Biochemist: The target is a MADF domain-containing protein from Obtectomera, and the sequence may cover only one domain of it. The binder is a nanobody, numbered here sequentially along its chain rather than by an antibody scheme.

Target sequence: MACSKEKEVLFNVLDLYRDMPYLWLKSHKDYSNQPLRTEGFRVLLEIYKTFDEKATVKTIKNKLMNMRTNANARFANELAAVFSRV

Starting nanobody: QVQLQESGGGLVQPGGSLRLSCAASGLTRNYPEWGWFRQAPGKEREFVAMIIWSSGRTDYADSVKGRFTISRDNGKNTVYLQMDSLKPEDTAVYYCAAARSLSSYYYDEEQYKSWGQGTQVTVSS

The predicted pose of the binder on its target:
Amino acid sequence: MACSKEKEVLFNVLDLYRDMPYLWLKSHKDYSNQPLRTEGFRVLLEIYKTFDEKATVKTIKNKLMNMRTNANARFANELAAVFSRV
Amino acid sequence: QVQLQESGGGLVQPGGSLRLSCAASGLTRNYPEWGWFRQAPGKEREFVAMIIWSSGRTDYADSVKGRFTISRDNGKNTVYLQMDSLKPEDTAVYYCAAARSLSSYYYDEEQYKSWGQGTQVTVSS
Repeated sequence: MACSKEKEVLFNVLDLYRDMPYLWLKSHKDYSNQPLRTEGFRVLLEIYKTFDEKATVKTIKNKLMNMRTNANARFANELAAVFSRV
Repeated sequence: QVQLQESGGGLVQPGGSLRLSCAASGLTRNYPEWGWFRQAPGKEREFVAMIIWSSGRTDYADSVKGRFTISRDNGKNTVYLQMDSLKPEDTAVYYCAAARSLSSYYYDEEQYKSWGQGTQVTVSS
């Protein structure tokens, strides 16, 4: 069960992930820029570590991949709520 | 939102040193890239130095390499610019800035969404 603390931290991760289109937009000019992508995921990992200090880059990549996949099917409302907040 | 406040500017003789500080408050984790820019009288604002908060990776304008050092203090939400071997050409208002994304090849000021008010550095005899 994702606790309220993890949901809060994932909200912050998603908020910043949205501003890093090179991590998720295949048409982005830097989508294949591996050094930039690696650095971007490390930035997101540092936020997630405030919840799970033992997390790795693989951990956050899997979390984001699962949420993005499920956004098309299961988590669309949560992601829409994150991106629509003002 | 992050608020930035610079300090440490002043008047210094050529060859001297100054250390600028940029204190940040607010949602600092949402700003992965931090930098210093400067604007001399009659000139456009230019990039000086940047640091990636999480990794500590830095980069510098060619004109300051070897003389200036950017750093950060993980516990204080503060970024520093140590300026050594100062020249009259370094005279400018120095601005601290923060970006919500990472730069790839160019440190365009448009990427930096939060800015301080600036601090004057004057290098004169």

Which part of the target does the nanobody face?

Structural biologist: A mostly helical surface. Target residues D15, L16, D19 and Y22 lie along one stretch, L36, E39, V43 and E46 along another, and K29, D30 and N33 sit in a loop between them. The site therefore mixes greasy patches with several acidic side chains. The structures are models, and whether a change raises, lowers or preserves binding is likewise a computed judgement, not a measurement. Whether any of these designs binds in reality is unknown.

Biochemist: Trial 1 is S101H, in CDR3. How does the variant fare against the incumbent, which is the starting design?

Structural biologist: In the incumbent, the S101 side chain hydrogen-bonds to the backbone of target D19 and to target Y22. The H101 variant is predicted to fare worse, so the starting design stays. The model finds no reliable placement for it, so new contacts can't be read. Histidine is much bulkier than serine, which may not suit this spot.

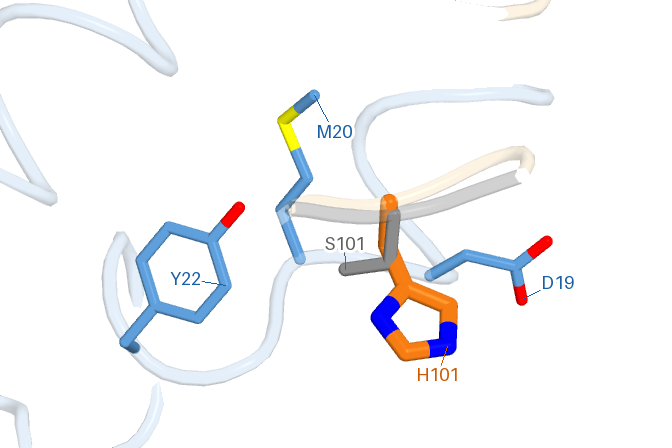
S101H, with the old side chain in gray, the new one in orange and target residues D19, M20 and Y22 in blue. Here and below, any dashes link polar atoms that lie close in one sampled model; only those that persist from model to model count as bonds in the text.

Biochemist: Trial 2 is the neighbouring CDR3 substitution L102P. Is binding lost?

Structural biologist: L102 makes a backbone hydrogen bond to target Y22 and packs against L36, E39 and V43. No, predicted binding is preserved: the variant comes out about level, and the incumbent stays. P102 keeps the backbone bond and the packing on E39 and V43, but gives up L36. Elsewhere, binder N30 gains a hydrogen bond to N12 and packing on L16, while S101 gains packing on D19 and loses its bond to Y22. These gains and losses plausibly offset each other.

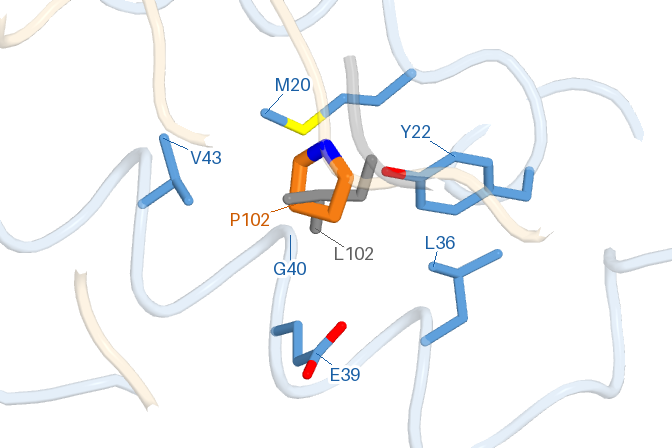
L102P beside target residues M20, Y22, L36, E39, G40 and V43.

Biochemist: Trial 3 is Y105R, further along CDR3. What is its impact on binding strength?

Structural biologist: Y105 sits at the margin, making only slight contact with target N33. Predicted binding strength increases, and Y105R becomes part of the incumbent. Yet R105 shows no lasting contact with the target at all, so the modelled contacts don't explain the gain.

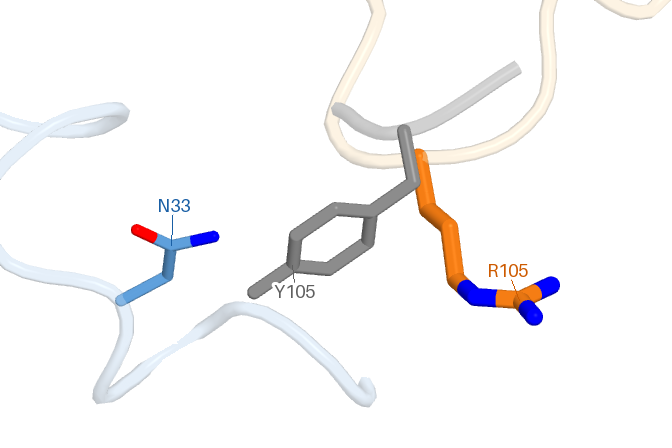
Y105R, with target residue N33.

Biochemist: Trial 4 is I52W, in CDR2. How does this variant fare against the incumbent?

Structural biologist: I52 packs against target E39. The W52 variant is predicted to fare better, and it is carried forward alongside R105. The tryptophan reaches across P35 and L36 as well as E39. Around it, S54 gains a hydrogen bond to E46, S55 gains a backbone one to E39, and L102 exchanges packing on V43 for packing on Y22. The R57 salt bridge with E39 disappears. A large aromatic surface covering more of this greasy patch is a likely reason for the gain.

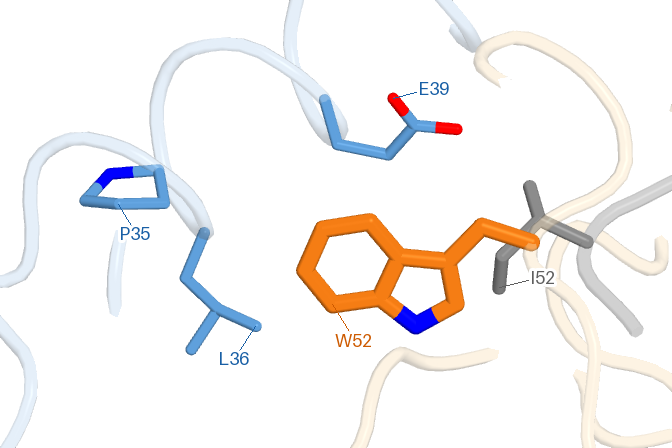
I52W against target residues P35, L36 and E39.

Biochemist: Trial 5 is R100S, in CDR3. Is binding lost with this one?

Structural biologist: R100 forms salt bridges with target D15 and D19 and packs on L16. Yes, predicted binding declines, and by a wide margin; the incumbent stays. S100 retains only a hydrogen bond to D19, and W52 no longer packs on P35. Serine is short and uncharged, so it probably can't replace an arginine facing two acids.

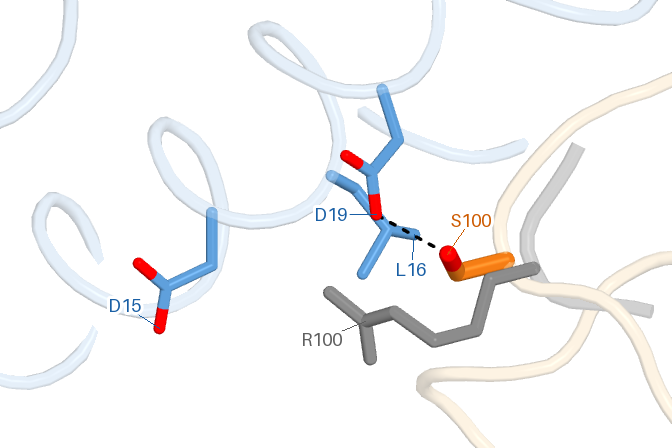
R100S with target residues D15, L16 and D19.

Biochemist: Trial 6 puts an aromatic at the same position, R100Y. What is the impact on binding strength?

Structural biologist: The same two salt bridges and the packing on L16 are at stake. Predicted binding strength decreases greatly, and the incumbent is unchanged. The model offers no trustworthy pose, so there are no new contacts to describe. Tyrosine brings size but no positive charge for D15 and D19, which is a plausible cause.

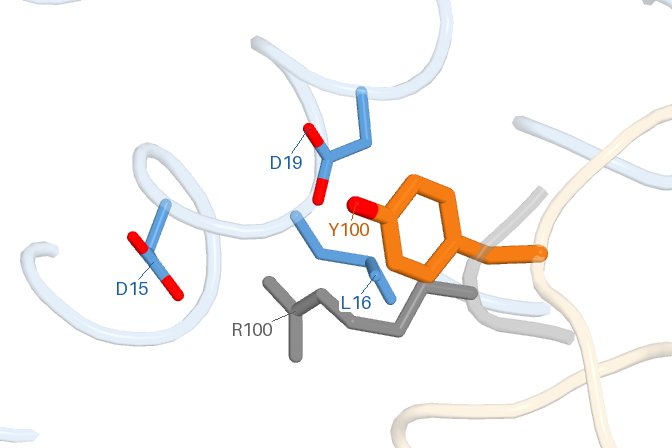
R100Y, the variant laid onto the earlier design's pose, with target residues D15, L16 and D19.

Biochemist: Trial 7 keeps the positive charge: R100K. How does it fare against the incumbent?

Structural biologist: R100 still sets the standard with its paired salt bridges and its packing on L16. The K100 variant is predicted to fare worse, though the drop is not as large as with serine or tyrosine, and arginine stays. K100 makes only glancing contact with D15, L16, D19 and M20. Positive charge alone seems insufficient; arginine's broader charged group probably serves the two acids better.

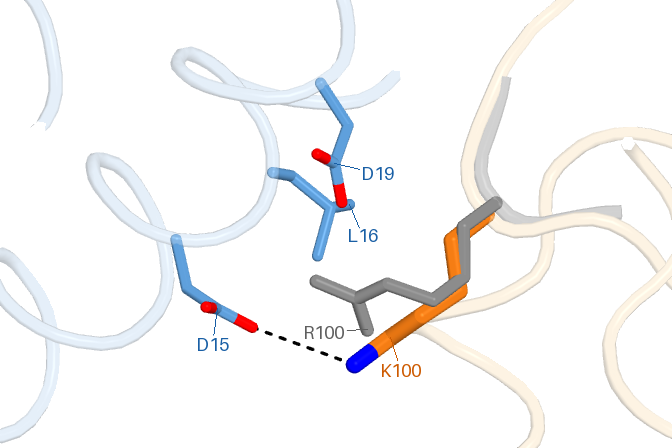
R100K with target residues D15, L16 and D19.

Biochemist: Trial 8 returns to position 101 with S101K. Is binding lost?

Structural biologist: S101 still bonds through its side chain to the D19 backbone and to Y22. Yes, binding is predicted to fall far below the incumbent, which stays. K101 packs on D19, but both serine hydrogen bonds are gone. So are the packing of binder R29 on I47 and the S54 bond to E46. A long side chain in place of a small one may be what disturbs the loop.

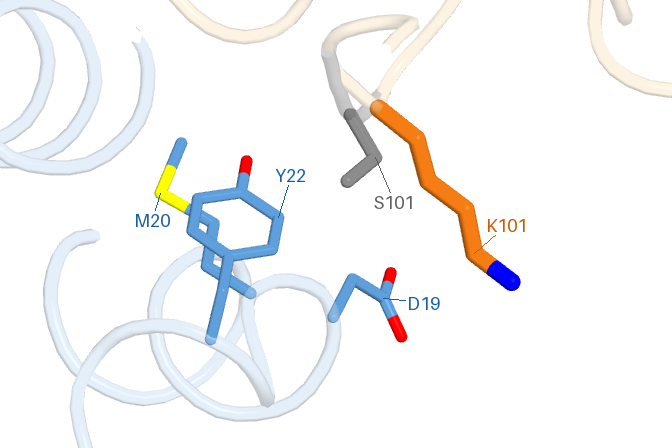
S101K with target residues D19, M20 and Y22.

Biochemist: Trial 9 moves to CDR1 with P32L. What does it do to binding strength?

Structural biologist: P32 packs on target V43. Predicted binding strength decreases sharply, and P32 is retained. That is surprising from the contacts: L32 packs on both M20 and V43, N30 gains packing on L16, and S104 gains packing on L36. The visible cost is that R100 no longer packs on L16. Proline's rigidity may matter to the shape of CDR1, but the contacts don't settle it.

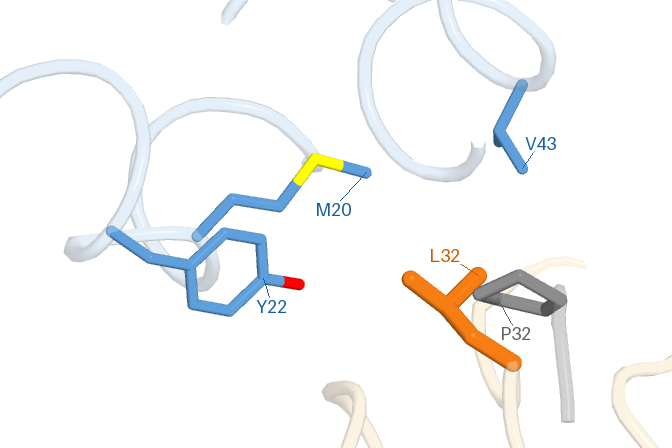
P32L with target residues M20, Y22 and V43.

Biochemist: Trial 10 is S104P, in CDR3. How does the variant fare against the incumbent?

Structural biologist: S104 hydrogen-bonds to target D30. The P104 variant is predicted to fare worse, so serine stays. P104 packs on D30 instead, and R29 loses its packing on I47. Proline's side chain can't form a hydrogen bond, so it is probably a poor partner for an acidic residue.

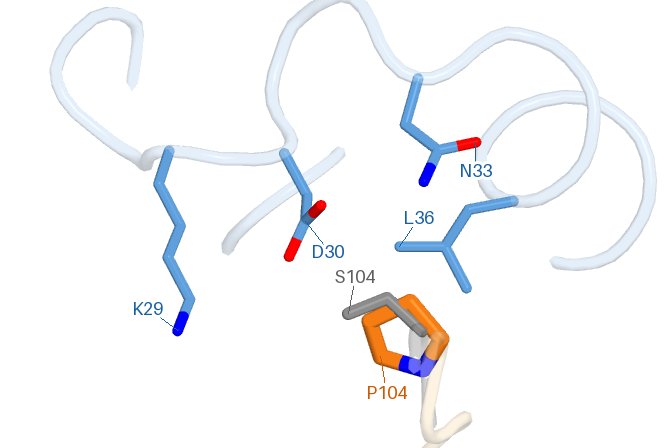
S104P with target residues K29, D30, N33 and L36.

Biochemist: Trial 11 is S54N, in CDR2. Is binding lost here?

Structural biologist: S54 hydrogen-bonds to target E46. Yes, predicted binding declines, and the incumbent keeps S54. N54 comes near E39, R42, V43 and E46 but makes only slight contact with each. A larger polar group that finds no firm partner is a likely drawback.

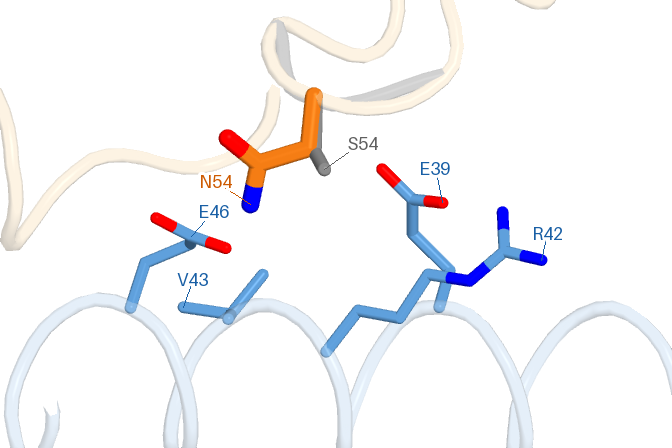
S54N with target residues E39, R42, V43 and E46.

Biochemist: Trial 12 is S101F. What is its impact on binding strength?

Structural biologist: The serine's hydrogen bonds to the D19 backbone and to Y22 are again what is being exchanged. Predicted binding strength decreases by a large margin, and S101 stays. The model can't place this variant with confidence. Phenylalanine is both bulky and unable to hydrogen-bond through its side chain, and either property could count against it.

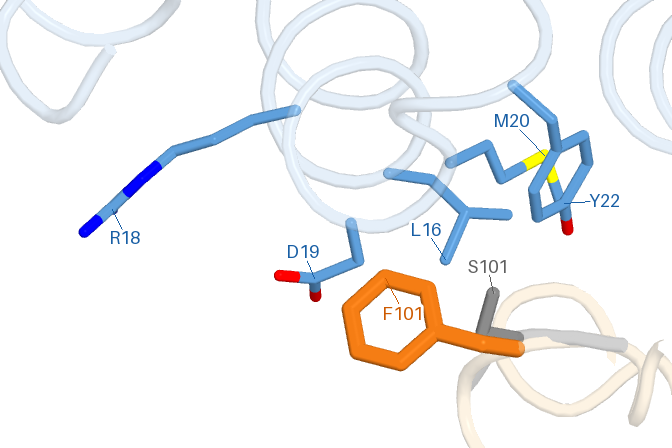
S101F, the variant laid onto the earlier design's pose, with target residues L16, R18, D19, M20 and Y22.

Biochemist: Trial 13 is L102F. How does it fare against the incumbent?

Structural biologist: L102 now packs on target Y22, L36 and E39, and keeps its backbone hydrogen bond to Y22. The F102 variant is predicted to fare far worse, so leucine stays. No dependable pose emerges. Phenylalanine is also greasy, so hydrophobic character alone is evidently not enough; its larger, flat ring may fit poorly.

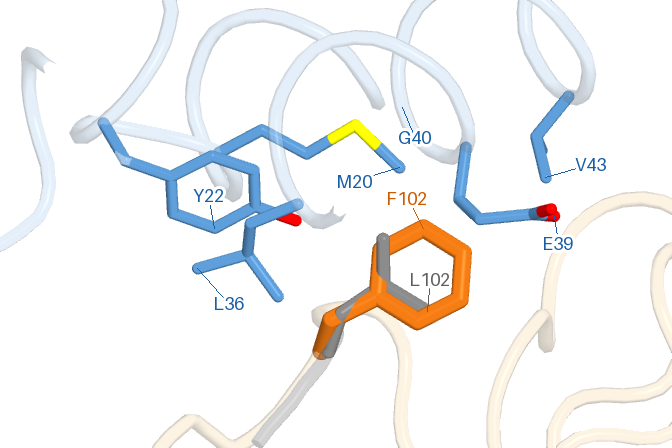
L102F with target residues M20, Y22, L36, E39, G40 and V43.

Biochemist: Trial 14 is L102E. Is binding lost with a charged residue there?

Structural biologist: It would replace the leucine that packs on Y22, L36 and E39. Yes, binding is predicted to decline heavily, and the incumbent stands. The pose is again too uncertain to read. A negative charge probably sits badly in a greasy contact beside the target's own acidic E39.

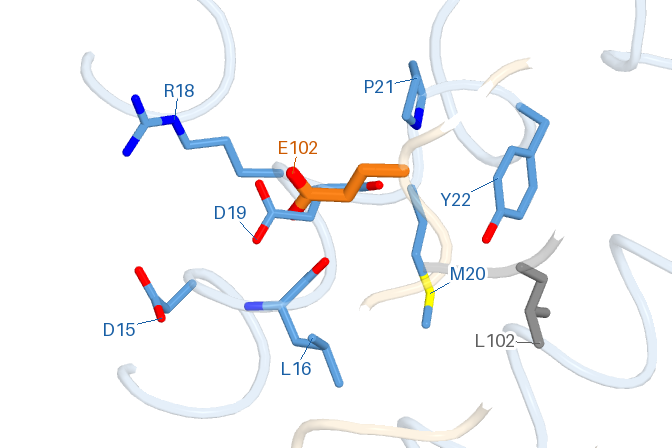
L102E, the variant laid onto the earlier design's pose, with target residues D15, L16, R18, D19, M20, P21 and Y22.

Biochemist: Trial 15 is S104T, which keeps the hydroxyl. What happens to binding strength?

Structural biologist: S104 contributes its hydrogen bond to target D30. Predicted binding strength decreases, and serine remains. T104 packs on L36 instead of bonding to D30, and W52 loses its packing on P35. Threonine's extra bulk may be enough to draw the side chain away from its polar partner.

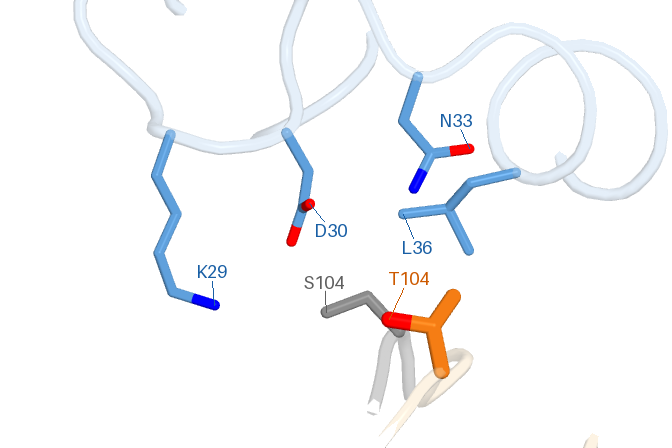
S104T with target residues K29, D30, N33 and L36.

Biochemist: Trial 16 is L102V, a smaller greasy residue. How does it fare against the incumbent?

Structural biologist: The leucine's packing on Y22, L36 and E39 is once more at issue, along with the backbone bond to Y22. The V102 variant is predicted to fare far worse, and L102 stays. The model gives no pose worth interpreting. Valine's shorter side chain may reach less of the patch, but proline is compact too and came out level in the starting design, so size can't be the whole story.

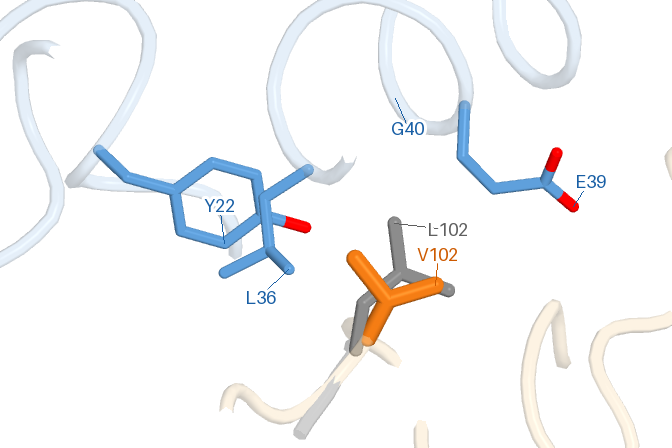
L102V with target residues Y22, L36, E39 and G40.

Biochemist: Trial 17 is S103T, between two positions already discussed. Is binding lost?

Structural biologist: S103 only grazes target L36. Yes, predicted binding declines, and steeply; the incumbent stays. The variant has no reliable pose, and so slight an original contact doesn't explain so large a drop. An effect on the loop's own shape is possible, but unproven.

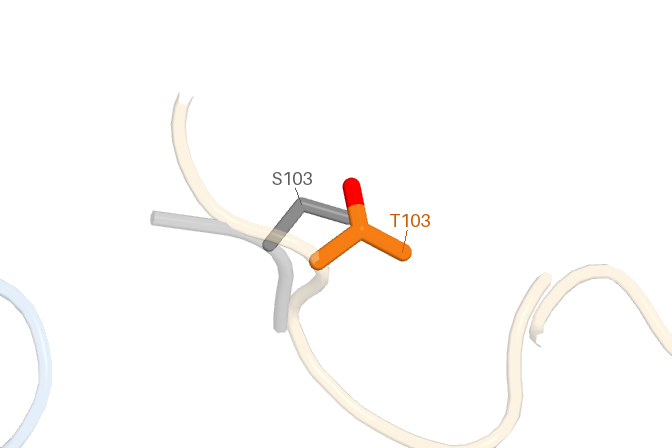
S103T, the variant laid onto the earlier design's pose, with no target residue close enough to be drawn.

Biochemist: Trial 18 is S54V, back in CDR2. What is its impact on binding strength?

Structural biologist: S54 offers the hydrogen bond to target E46. Predicted binding strength increases, and V54 joins W52 and R105 in the incumbent. V54 packs on V43 and makes a backbone hydrogen bond to E39, while P32 gains packing on M20. The bond to E46 is given up. A compact greasy side chain against the target's valine likely more than repays that loss.

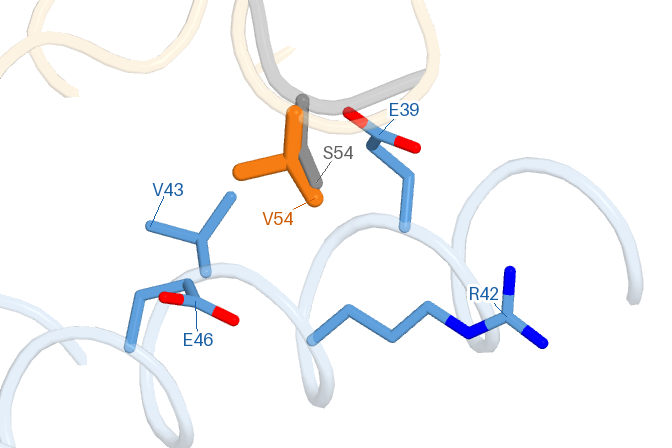
S54V with target residues E39, R42, V43 and E46.

Biochemist: Trial 19 is S101Y. How does this variant fare against the incumbent?

Structural biologist: S101 still holds the D19 backbone and Y22. The Y101 variant is predicted to fare worse, so serine stays. Y101 packs on P21 and Y22 and hydrogen-bonds to H28, but the serine's original bonds are lost. New contacts evidently don't compensate, perhaps because the ring is too large for this position.

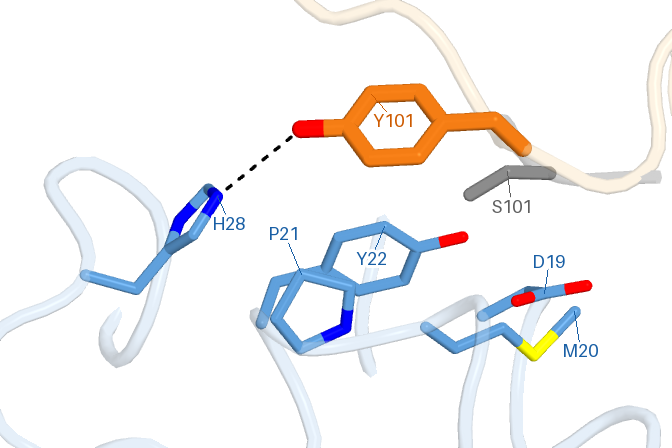
S101Y with target residues D19, M20, P21, Y22 and H28.

Biochemist: Which design stands at the end?

Structural biologist: The best is the starting nanobody with I52W, S54V and Y105R, predicted to bind far better than the start.

Final nanobody: QVQLQESGGGLVQPGGSLRLSCAASGLTRNYPEWGWFRQAPGKEREFVAMIWWVSGRTDYADSVKGRFTISRDNGKNTVYLQMDSLKPEDTAVYYCAAARSLSSRYYDEEQYKSWGQGTQVTVSS

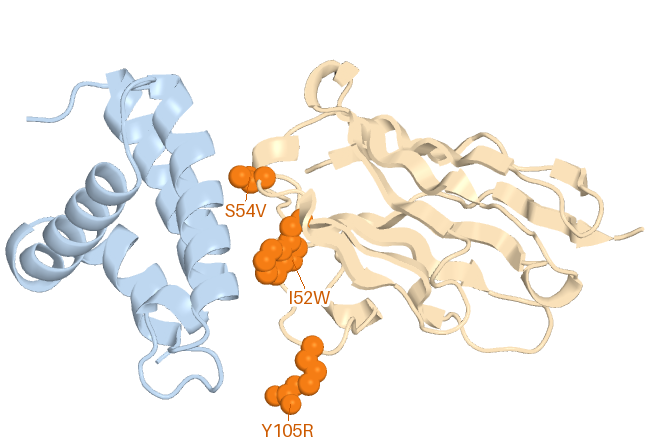
The whole final complex, with the target in pale blue, the binder in pale orange and the side chains that differ from the start as orange spheres.

Biochemist: So what does this target want from a binder?

Structural biologist: The predictions favor an arginine at position 100, facing D15 and D19 and packing on L16. Lysine, serine and tyrosine all do worse there, so charge matters but doesn't suffice. Position 101 favors a small serine that bonds to the D19 backbone and to Y22; histidine, lysine, phenylalanine and tyrosine all cost predicted binding.

Biochemist: And the greasy patch?

Structural biologist: Leucine is favored at 102, against Y22, L36 and E39. Phenylalanine, valine and glutamate do far worse, while proline was tolerated, though only tested in the starting design. In CDR2, a broad tryptophan at 52 covers P35, L36 and E39, and a compact valine at 54 meets V43, where asparagine does worse. In CDR1, proline at 32 packs on M20 and V43, and leucine is a poor substitute.

Biochemist: What about the rest of CDR3?

Structural biologist: Serine at 104 is favored for its hydrogen bonds to K29 and D30; proline and threonine both do worse. Serine at 103 is best left alone, and arginine at 105 helps, but the contacts explain neither. Overall, the predictions favor greasy surface in CDR2 and advise against bulk at 101, against losing the arginine at 100, and against judging a substitution by its new contacts alone.